The binder covers a patch of helices, loops and strand on a bacterial HTH MarR-type domain-containing protein. The patch combines exposed backbone, small polar side chains, a few hydrophobic ones and both kinds of charge. Structures and outcomes alike are computed, not measured: each effect on binding is assessed from a model of the complex.

Target sequence: MADAVDLIIEQWRRERPGTDSWPMGVVGRINRLSRLLDRELKDFFARYGLEFWEADVLYTLRRSGPPYALTAGALNRSSMVTSGAITNRIDRLAAKGLVERVADDKDRRTVLVRLTEQGHAKVEETIDAHVANEARILGALGPGARDELTGALRVLLEALDDTSLS

Starting binder: SPSDIRFKDPFDLGDSLIVALYEAGGDPEAKKRIAKEYKEVLERQFPDDDIAKDIIEDIKEKYNV

Structure prediction before any mutation:
Amino acid sequence: MADAVDLIIEQWRRERPGTDSWPMGVVGRINRLSRLLDRELKDFFARYGLEFWEADVLYTLRRSGPPYALTAGALNRSSMVTSGAITNRIDRLAAKGLVERVADDKDRRTVLVRLTEQGHAKVEETIDAHVANEARILGALGPGARDELTGALRVLLEALDDTSLS
Amino acid sequence: SPSDIRFKDPFDLGDSLIVALYEAGGDPEAKKRIAKEYKEVLERQFPDDDIAKDIIEDIKEKYNV
């Protein structure tokens, strides 16, 4: 059995036999998996009336702990996916009643984005099914392969300096 | 004025922008002036930064600047 990247690497072997294209095999699979996973998660959250980035914002606020409030900058640094579309995203979630802007009682020059009761409830409605869906997607991997993959990805993220949420 | 501030990164600038917009309340003329000023700072301080480009596109669409 061969995946699409095996076929691509074979094309390179034929067309440029002097080039060892093994890095394309790894990077190509990461890129293709990222696109496939994005589609899977988008389809999942659509069942709950959410885009993936909306869920990501809500989950980030939820896991930050009470009072579930962050500046937009902290929210972006702590999210799985970063984006500069800060004002539009906050407005869209606020229009859905899922977040709100509040002035920071410790620093009046700071505006926080906070989960509403509805936003907290949306996280509670979806989080267990989301985890189960990701476990299903990863189901082709045995526990040992999952640990090895996690470790290899961690090494790469550390080497590329993705080591902080601040 | 944001022109007088050296922002550490585009996220810190984004936080400053959000505060300025919040303080402007429902004044669309003030919000447009704020958005224009912050766009110029982004272009000057972070010319090749992808997050800065996203912020610029966000405020251009929302405030027509």

At the start, the binder's first helix and the loop before it face target T71 to R77, I86 and R109 to V111. Its third helix follows target S83 to D91. Each trial makes a few swaps in the current lead, initially the starting binder.

## Trial 1: F11N + V19D + Y22L

This combination is predicted to weaken binding. In the starting binder, F11 rests against target G73, N76 and R77, V19 against target R109 to V111, and Y22 against target V111. The swaps remove two aromatic rings and put a charge in place of a hydrophobic group, which may leave too little surface to bury. The variant has no reliable placement on the target, so its own contacts are unknown, and the starting binder stays.

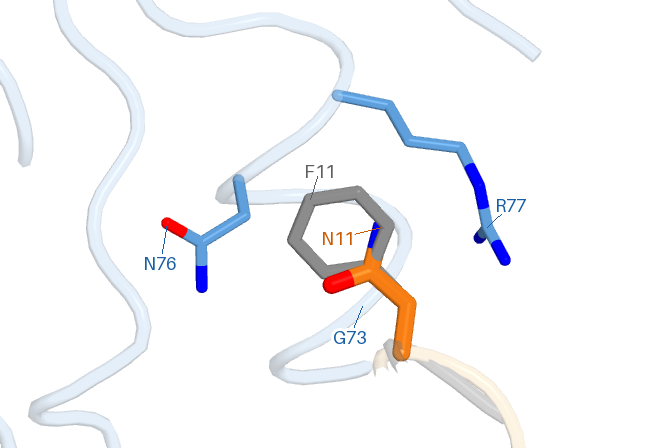
F11N near target G73, N76 and R77, overlaid on the earlier pose, with the old side chain gray, the new one orange and target residues blue. In every panel, a dashed line is a polar contact in that particular model; a bond that most other predictions lack is treated as absent in the text.

## Trial 2: F11Y + K62Q + Y63F

Computed binding goes up sharply. Binder Y11 keeps the old ring's contacts, reaches target S83 and I86, and hydrogen-bonds to the S83 backbone, which suits its added hydroxyl. Binder Q62 gives up lysine's salt bridge to target D91 for hydrogen bonds with target T87, D91 and the N88 backbone. An amide can both donate and accept, a plausible advantage on this polar surface.

Binder F63 meets target T87, whereas Y63 had no steady partner. Binder D58 also gains a hydrogen bond to the target R89 backbone, though it loses touch with A85. No single swap can take the credit, and all three are carried into the new lead.

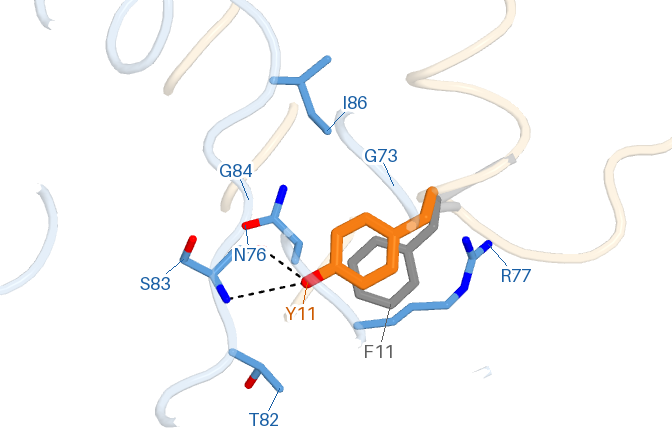
F11Y with target G73, N76, R77, S83, G84 and I86.

## Trial 3: I18V + I59M

The modelled interaction gets stronger. Binder I18 touched target I86, T87 and V111, and of these the smaller valine keeps only V111. Binder M59 just grazes target T87, as isoleucine did. Elsewhere, binder L21 gains contact with target T87 and binder Y22 with target R101, while D58 and E61 of the binder lose some packing. The helices may settle a little differently, but the contacts do not clearly explain the gain. Both swaps join the current lead.

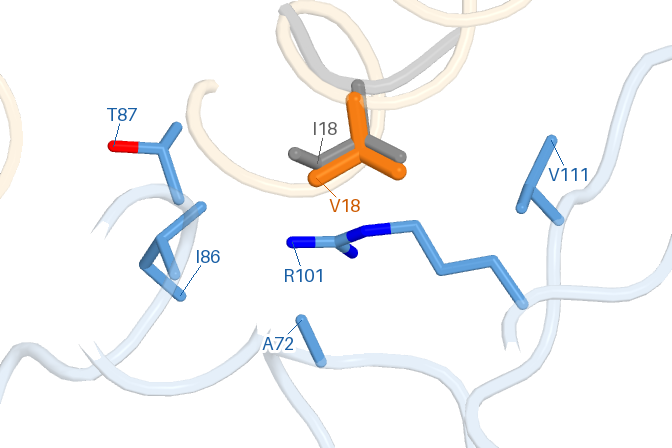
I18V with target A72, I86, T87, R101 and V111.

## Trial 4: Y11F + D12P + I55T

These swaps are predicted to be strongly deleterious. In the current lead, binder Y11 hydrogen-bonds to target S83 and the G84 backbone, D12 forms a salt bridge with target R77, and I55 lies against target G84 and I86. The variant loses the hydroxyl, the charge and some hydrophobic surface, and proline may also distort the first helix. Any of these could explain why the model finds no convincing pose. The lead is unchanged.

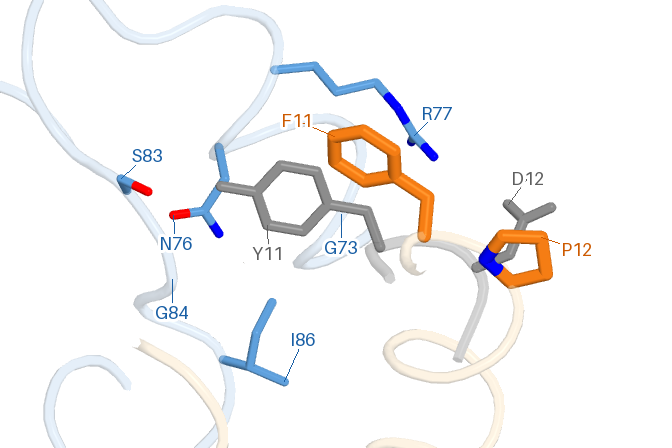
Y11F + D12P, overlaid on the earlier pose, near target G73, N76, R77, S83, G84 and I86.

## Trial 5: D9L + Y11F

Computed binding falls steeply. Binder D9 normally pairs with target R77, and leucine has no charge to offer it. Phenylalanine again removes the hydroxyl that faces target S83 and G84. The complex becomes uncertain, and the pair is discarded. Since the starting binder docked with F11, the missing hydroxyl need not be the whole explanation.

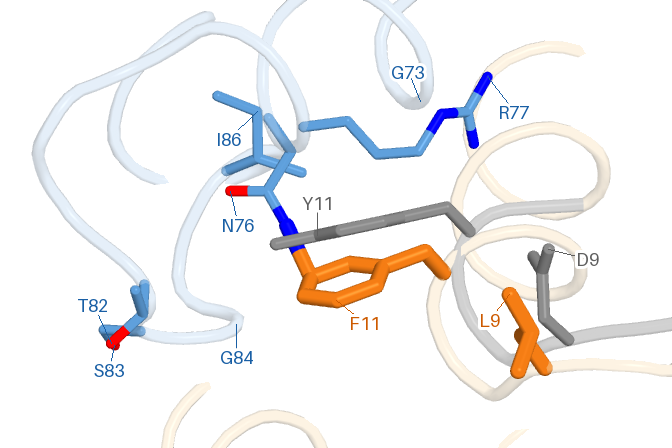
D9L + Y11F with target G73, N76, R77, S83, G84 and I86.

## Trial 6: Y11T + L17T + Q62L

Binding is predicted to weaken greatly. Threonine keeps a hydroxyl at binder position 11 but is probably too short to span target G73 to S83 as tyrosine does. L17T shrinks a side chain that leans on target T87, and Q62L removes the amide bonded to target T87, N88 and D91. With both helices altered and no trustworthy pose, the causes cannot be separated. The current lead stands.

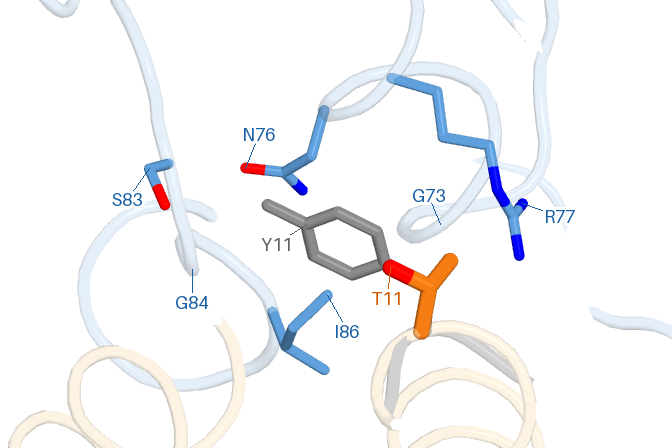
Y11T, overlaid on the earlier pose, near target G73, N76, R77, S83, G84 and I86.

## Trial 7: Y11P + Q62L

The modelled interaction gets much weaker. Proline has neither the aromatic ring that covers target G73, N76 and R77 nor the hydroxyl that reaches S83. At binder position 62, leucine roughly matches glutamine in size but cannot replace its side-chain hydrogen bonds. The model cannot place this variant with confidence, and it is dropped.

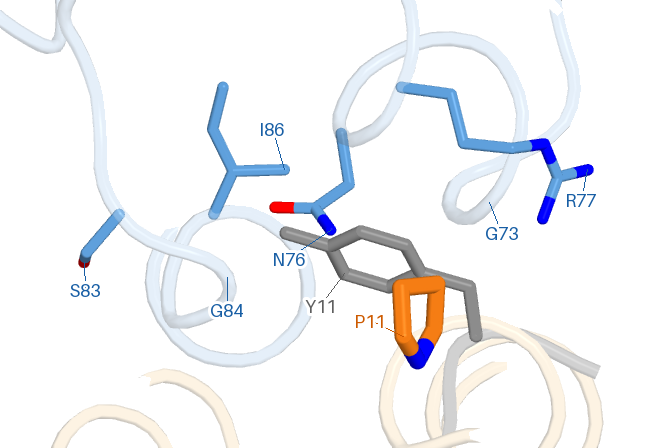
Y11P with target G73, N76, R77, S83, G84 and I86.

## Trial 8: D54E + E61I

The pair is predicted to be highly deleterious. In the lead, binder D54 hydrogen-bonds to target S83, and binder E61 to target N88. Glutamate preserves the charge at position 54 but holds it farther out, perhaps too far for the serine. Isoleucine removes the polar group at position 61 altogether. No dependable pose emerges to show which matters more, and neither swap is kept.

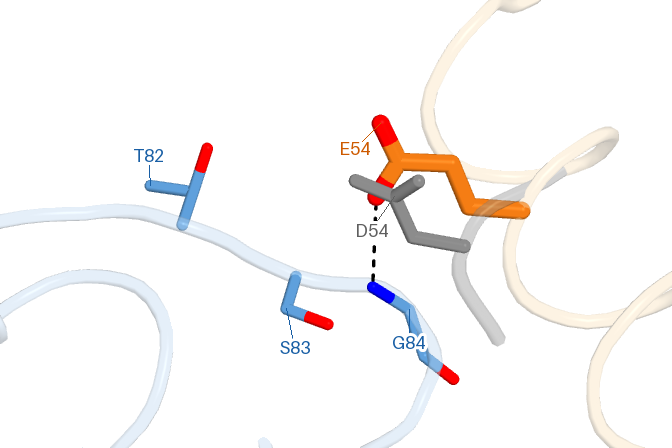
D54E with target T82, S83 and G84.

## Trial 9: D12Q + D54N

Computed binding drops by a wide margin. Each swap turns an acid into a neutral amide. Binder position 12 can no longer form its salt bridge with target R77, and position 54 offers target S83 a weaker hydrogen-bond acceptor. The docking becomes unreliable, suggesting that polarity alone is insufficient at one or both positions. The lead stays.

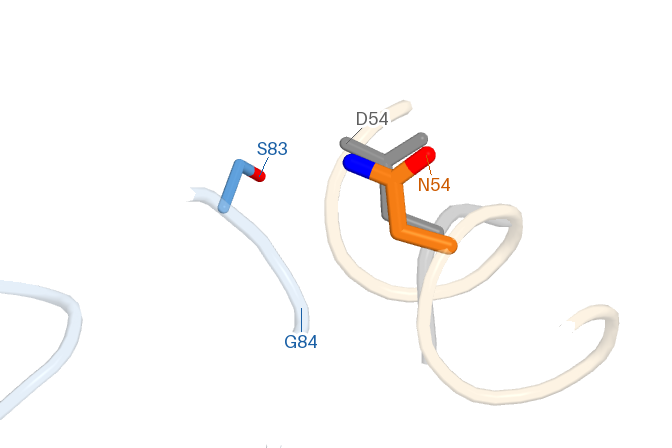
D54N, overlaid on the earlier pose, near target S83 and G84.

## Trial 10: V19L + L21V + E61D

This set is predicted to weaken binding markedly. In the current lead, binder V19 sits against target R109 and T110, L21 against target T87, and E61 bonds to target N88. Each swap keeps the chemical class but changes the reach, longer at 19 and shorter at 21 and 61. A poorer fit is plausible, though no firm pose is available to confirm it. The variant is set aside.

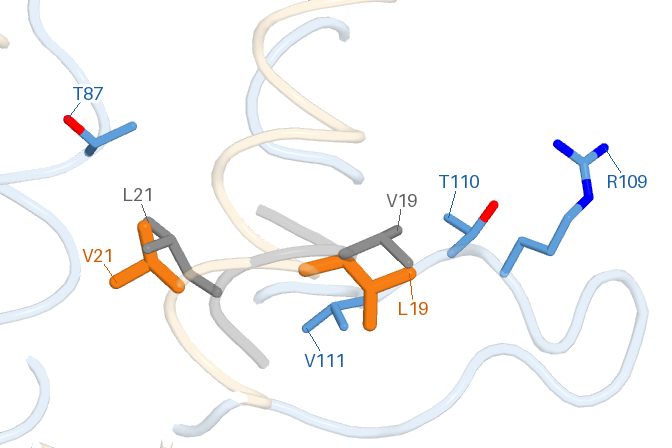
V19L + L21V with target T87, R109, T110 and V111.

## Trial 11: G14A + D58W

The modelled interaction becomes far weaker. In the lead, binder D58 hydrogen-bonds to the target backbone from I86 to R89 and to the T87 side chain, and forms a salt bridge with R89. A small carboxylate suits the exposed backbone NH groups where a helix begins, and bulky tryptophan cannot accept those bonds. Alanine also adds a methyl where binder G14 skims target I86. Losing D58 seems the likelier cause, but it is not isolated. The variant lacks a credible pose and is rejected.

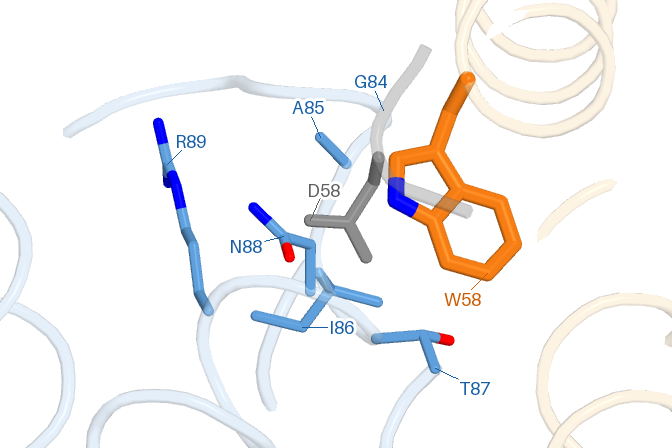
D58W with target G84, A85, I86, T87, N88 and R89.

## Trial 12: D9N + D15V

Computed binding goes down substantially. Binder D15 hydrogen-bonds to target T71 and the backbone of A72 and G73, another helix start that suits an acid. Valine would probably cover these groups without satisfying them. Meanwhile, asparagine at binder position 9 removes a charge facing target R77. The binder's position becomes uncertain, and the current lead is retained.

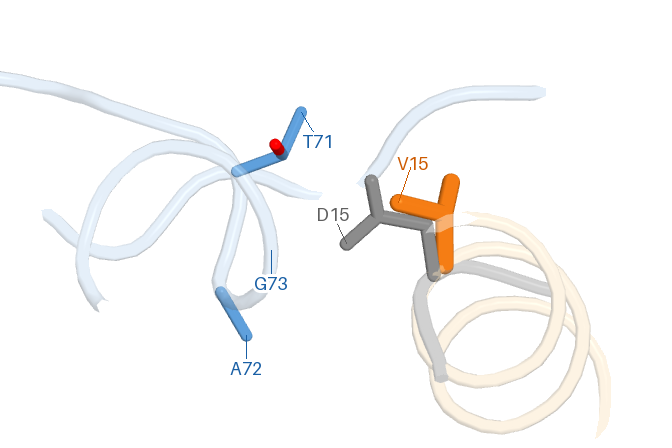
D15V, overlaid on the earlier pose, near target T71, A72 and G73.

## Trial 13: V19I + I55T

Though chemically modest, these swaps are predicted to be severely deleterious. Isoleucine adds a carbon at binder position 19, beside target R109 and T110. Threonine makes position 55 smaller and more polar where it meets target G84 and I86. Crowding or lost hydrophobic contact could be responsible, but the model gives no reliable complex to examine. Neither swap goes forward.

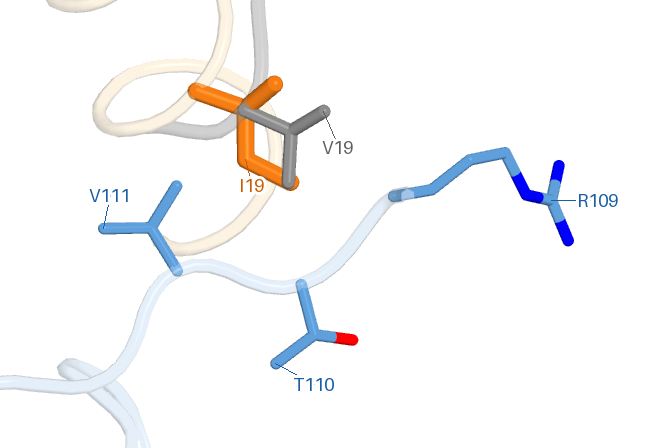
V19I with target R109, T110 and V111.

## Trial 14: D9E + D54P

The modelled interaction is much weaker. Binder E9 preserves the salt bridge with target R77, but P54 loses the hydrogen bond to target S83 and only brushes S83 and G84. Binder Y11 loses its bond to the target G84 backbone and its contact with I86. Binder Y22 parts from target R101, while V18 gains contact with target I86. This pattern points toward the proline, which may also disturb the third helix, although neither swap is tested alone. The lead holds.

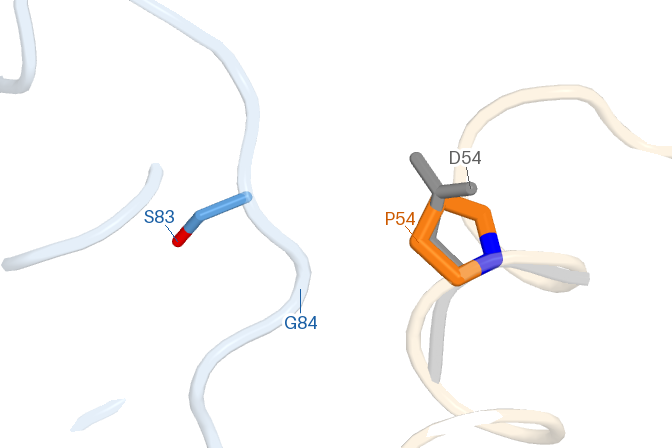
D54P with target S83 and G84.

## Trial 15: D54S + Q62M

Binding is predicted to weaken considerably. Serine is shorter than binder D54 and uncharged, so it may not maintain the bond to target S83. Methionine is flexible like binder Q62 but lacks the amide that engages target T87, N88 and D91. Polar contacts at both ends of this stretch are probably compromised. The resulting pose is too uncertain to interpret, and the swaps are discarded.

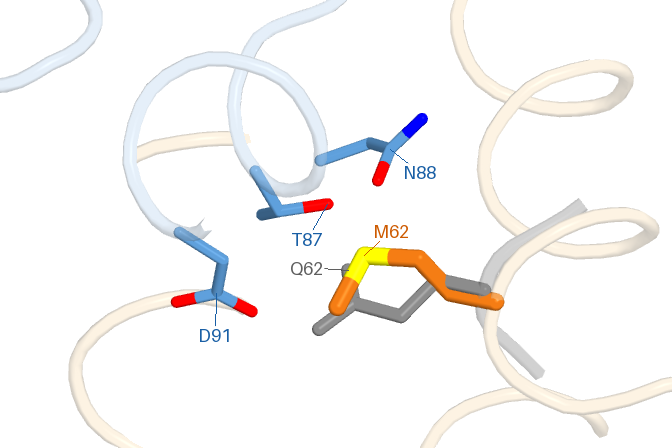
Q62M with target T87, N88 and D91.

## Trial 16: L17T + I55S

Computed binding declines sharply. In the lead, binder L17 touches target T87, and binder I55 touches target G84 and I86. Small polar replacements would bury less of this loop and might also loosen the binder's own core. The model settles on no dependable arrangement, and the current lead remains.

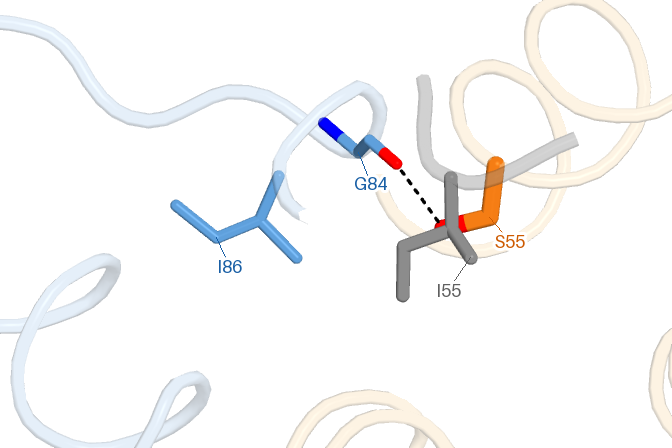
I55S with target G84 and I86.

## Trial 17: D9S + Y11R

These swaps are predicted to be very deleterious. Serine removes binder D9's salt bridge with target R77, while arginine replaces the neighbouring tyrosine ring with a positive charge. The target's arginine would thus lose an attractive partner and might gain a repulsive one. No confident placement results, and the variant is not kept.

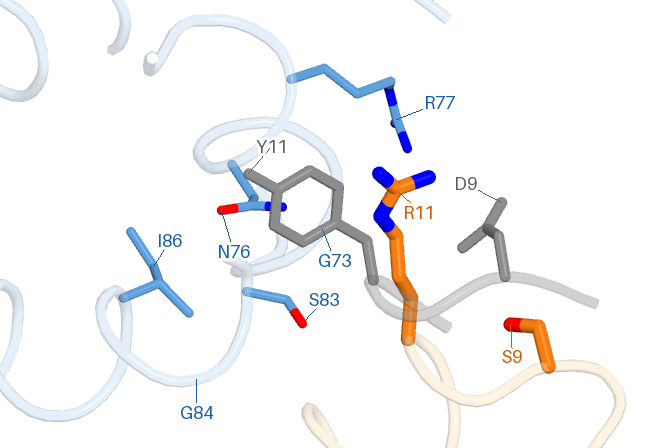
D9S + Y11R with target G73, N76, R77, S83, G84 and I86.

## The final design

The best design is the lead from trial 3, carrying F11Y + I18V + I59M + K62Q + Y63F. Its interface is modelled with confidence, and it is predicted to bind far more strongly than the starting binder.

Final binder: SPSDIRFKDPYDLGDSLVVALYEAGGDPEAKKRIAKEYKEVLERQFPDDDIAKDIIEDMKEQFNV

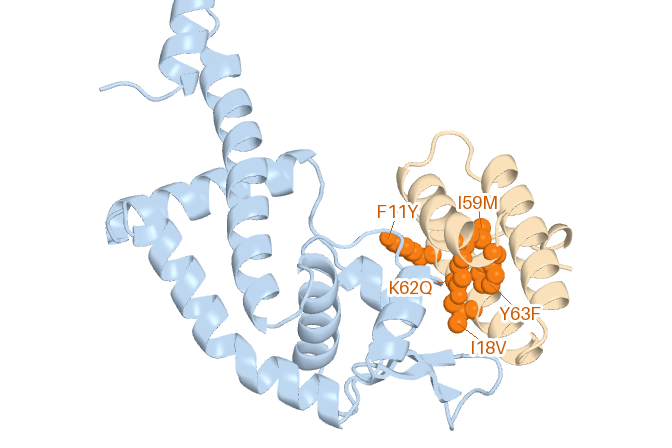
The whole final complex, with the target pale blue, the binder pale orange and side chains that differ from the start as orange spheres.

## What this target wants

Because swaps always came in groups, preferences at single positions are inferences. The predictions favor acids at binder positions 15 and 58, facing exposed target backbone at A72 to G73 and I86 to R89, and at 9 and 12, beside target R77. They favor tyrosine at 11, with its ring against target G73, N76 and R77 and its hydroxyl toward S83 and G84. Along the third helix, they favor aspartate at 54 for target S83, glutamate at 61 for N88, and glutamine at 62 for T87, N88 and D91.

Hydrophobic and aromatic side chains complete the modelled fit. Binder L17, L21 and F63 surround target T87, I55 covers target G84 and I86, and V18, V19 and Y22 meet the target's strands and the R109 to T110 loop.

The predictions argue against neutralizing the acids, replacing hydrogen-bonding groups with hydrophobic ones, making hydrophobic contacts small and polar, or putting proline in the contact helices. Even conservative changes in length deserve caution on this surface.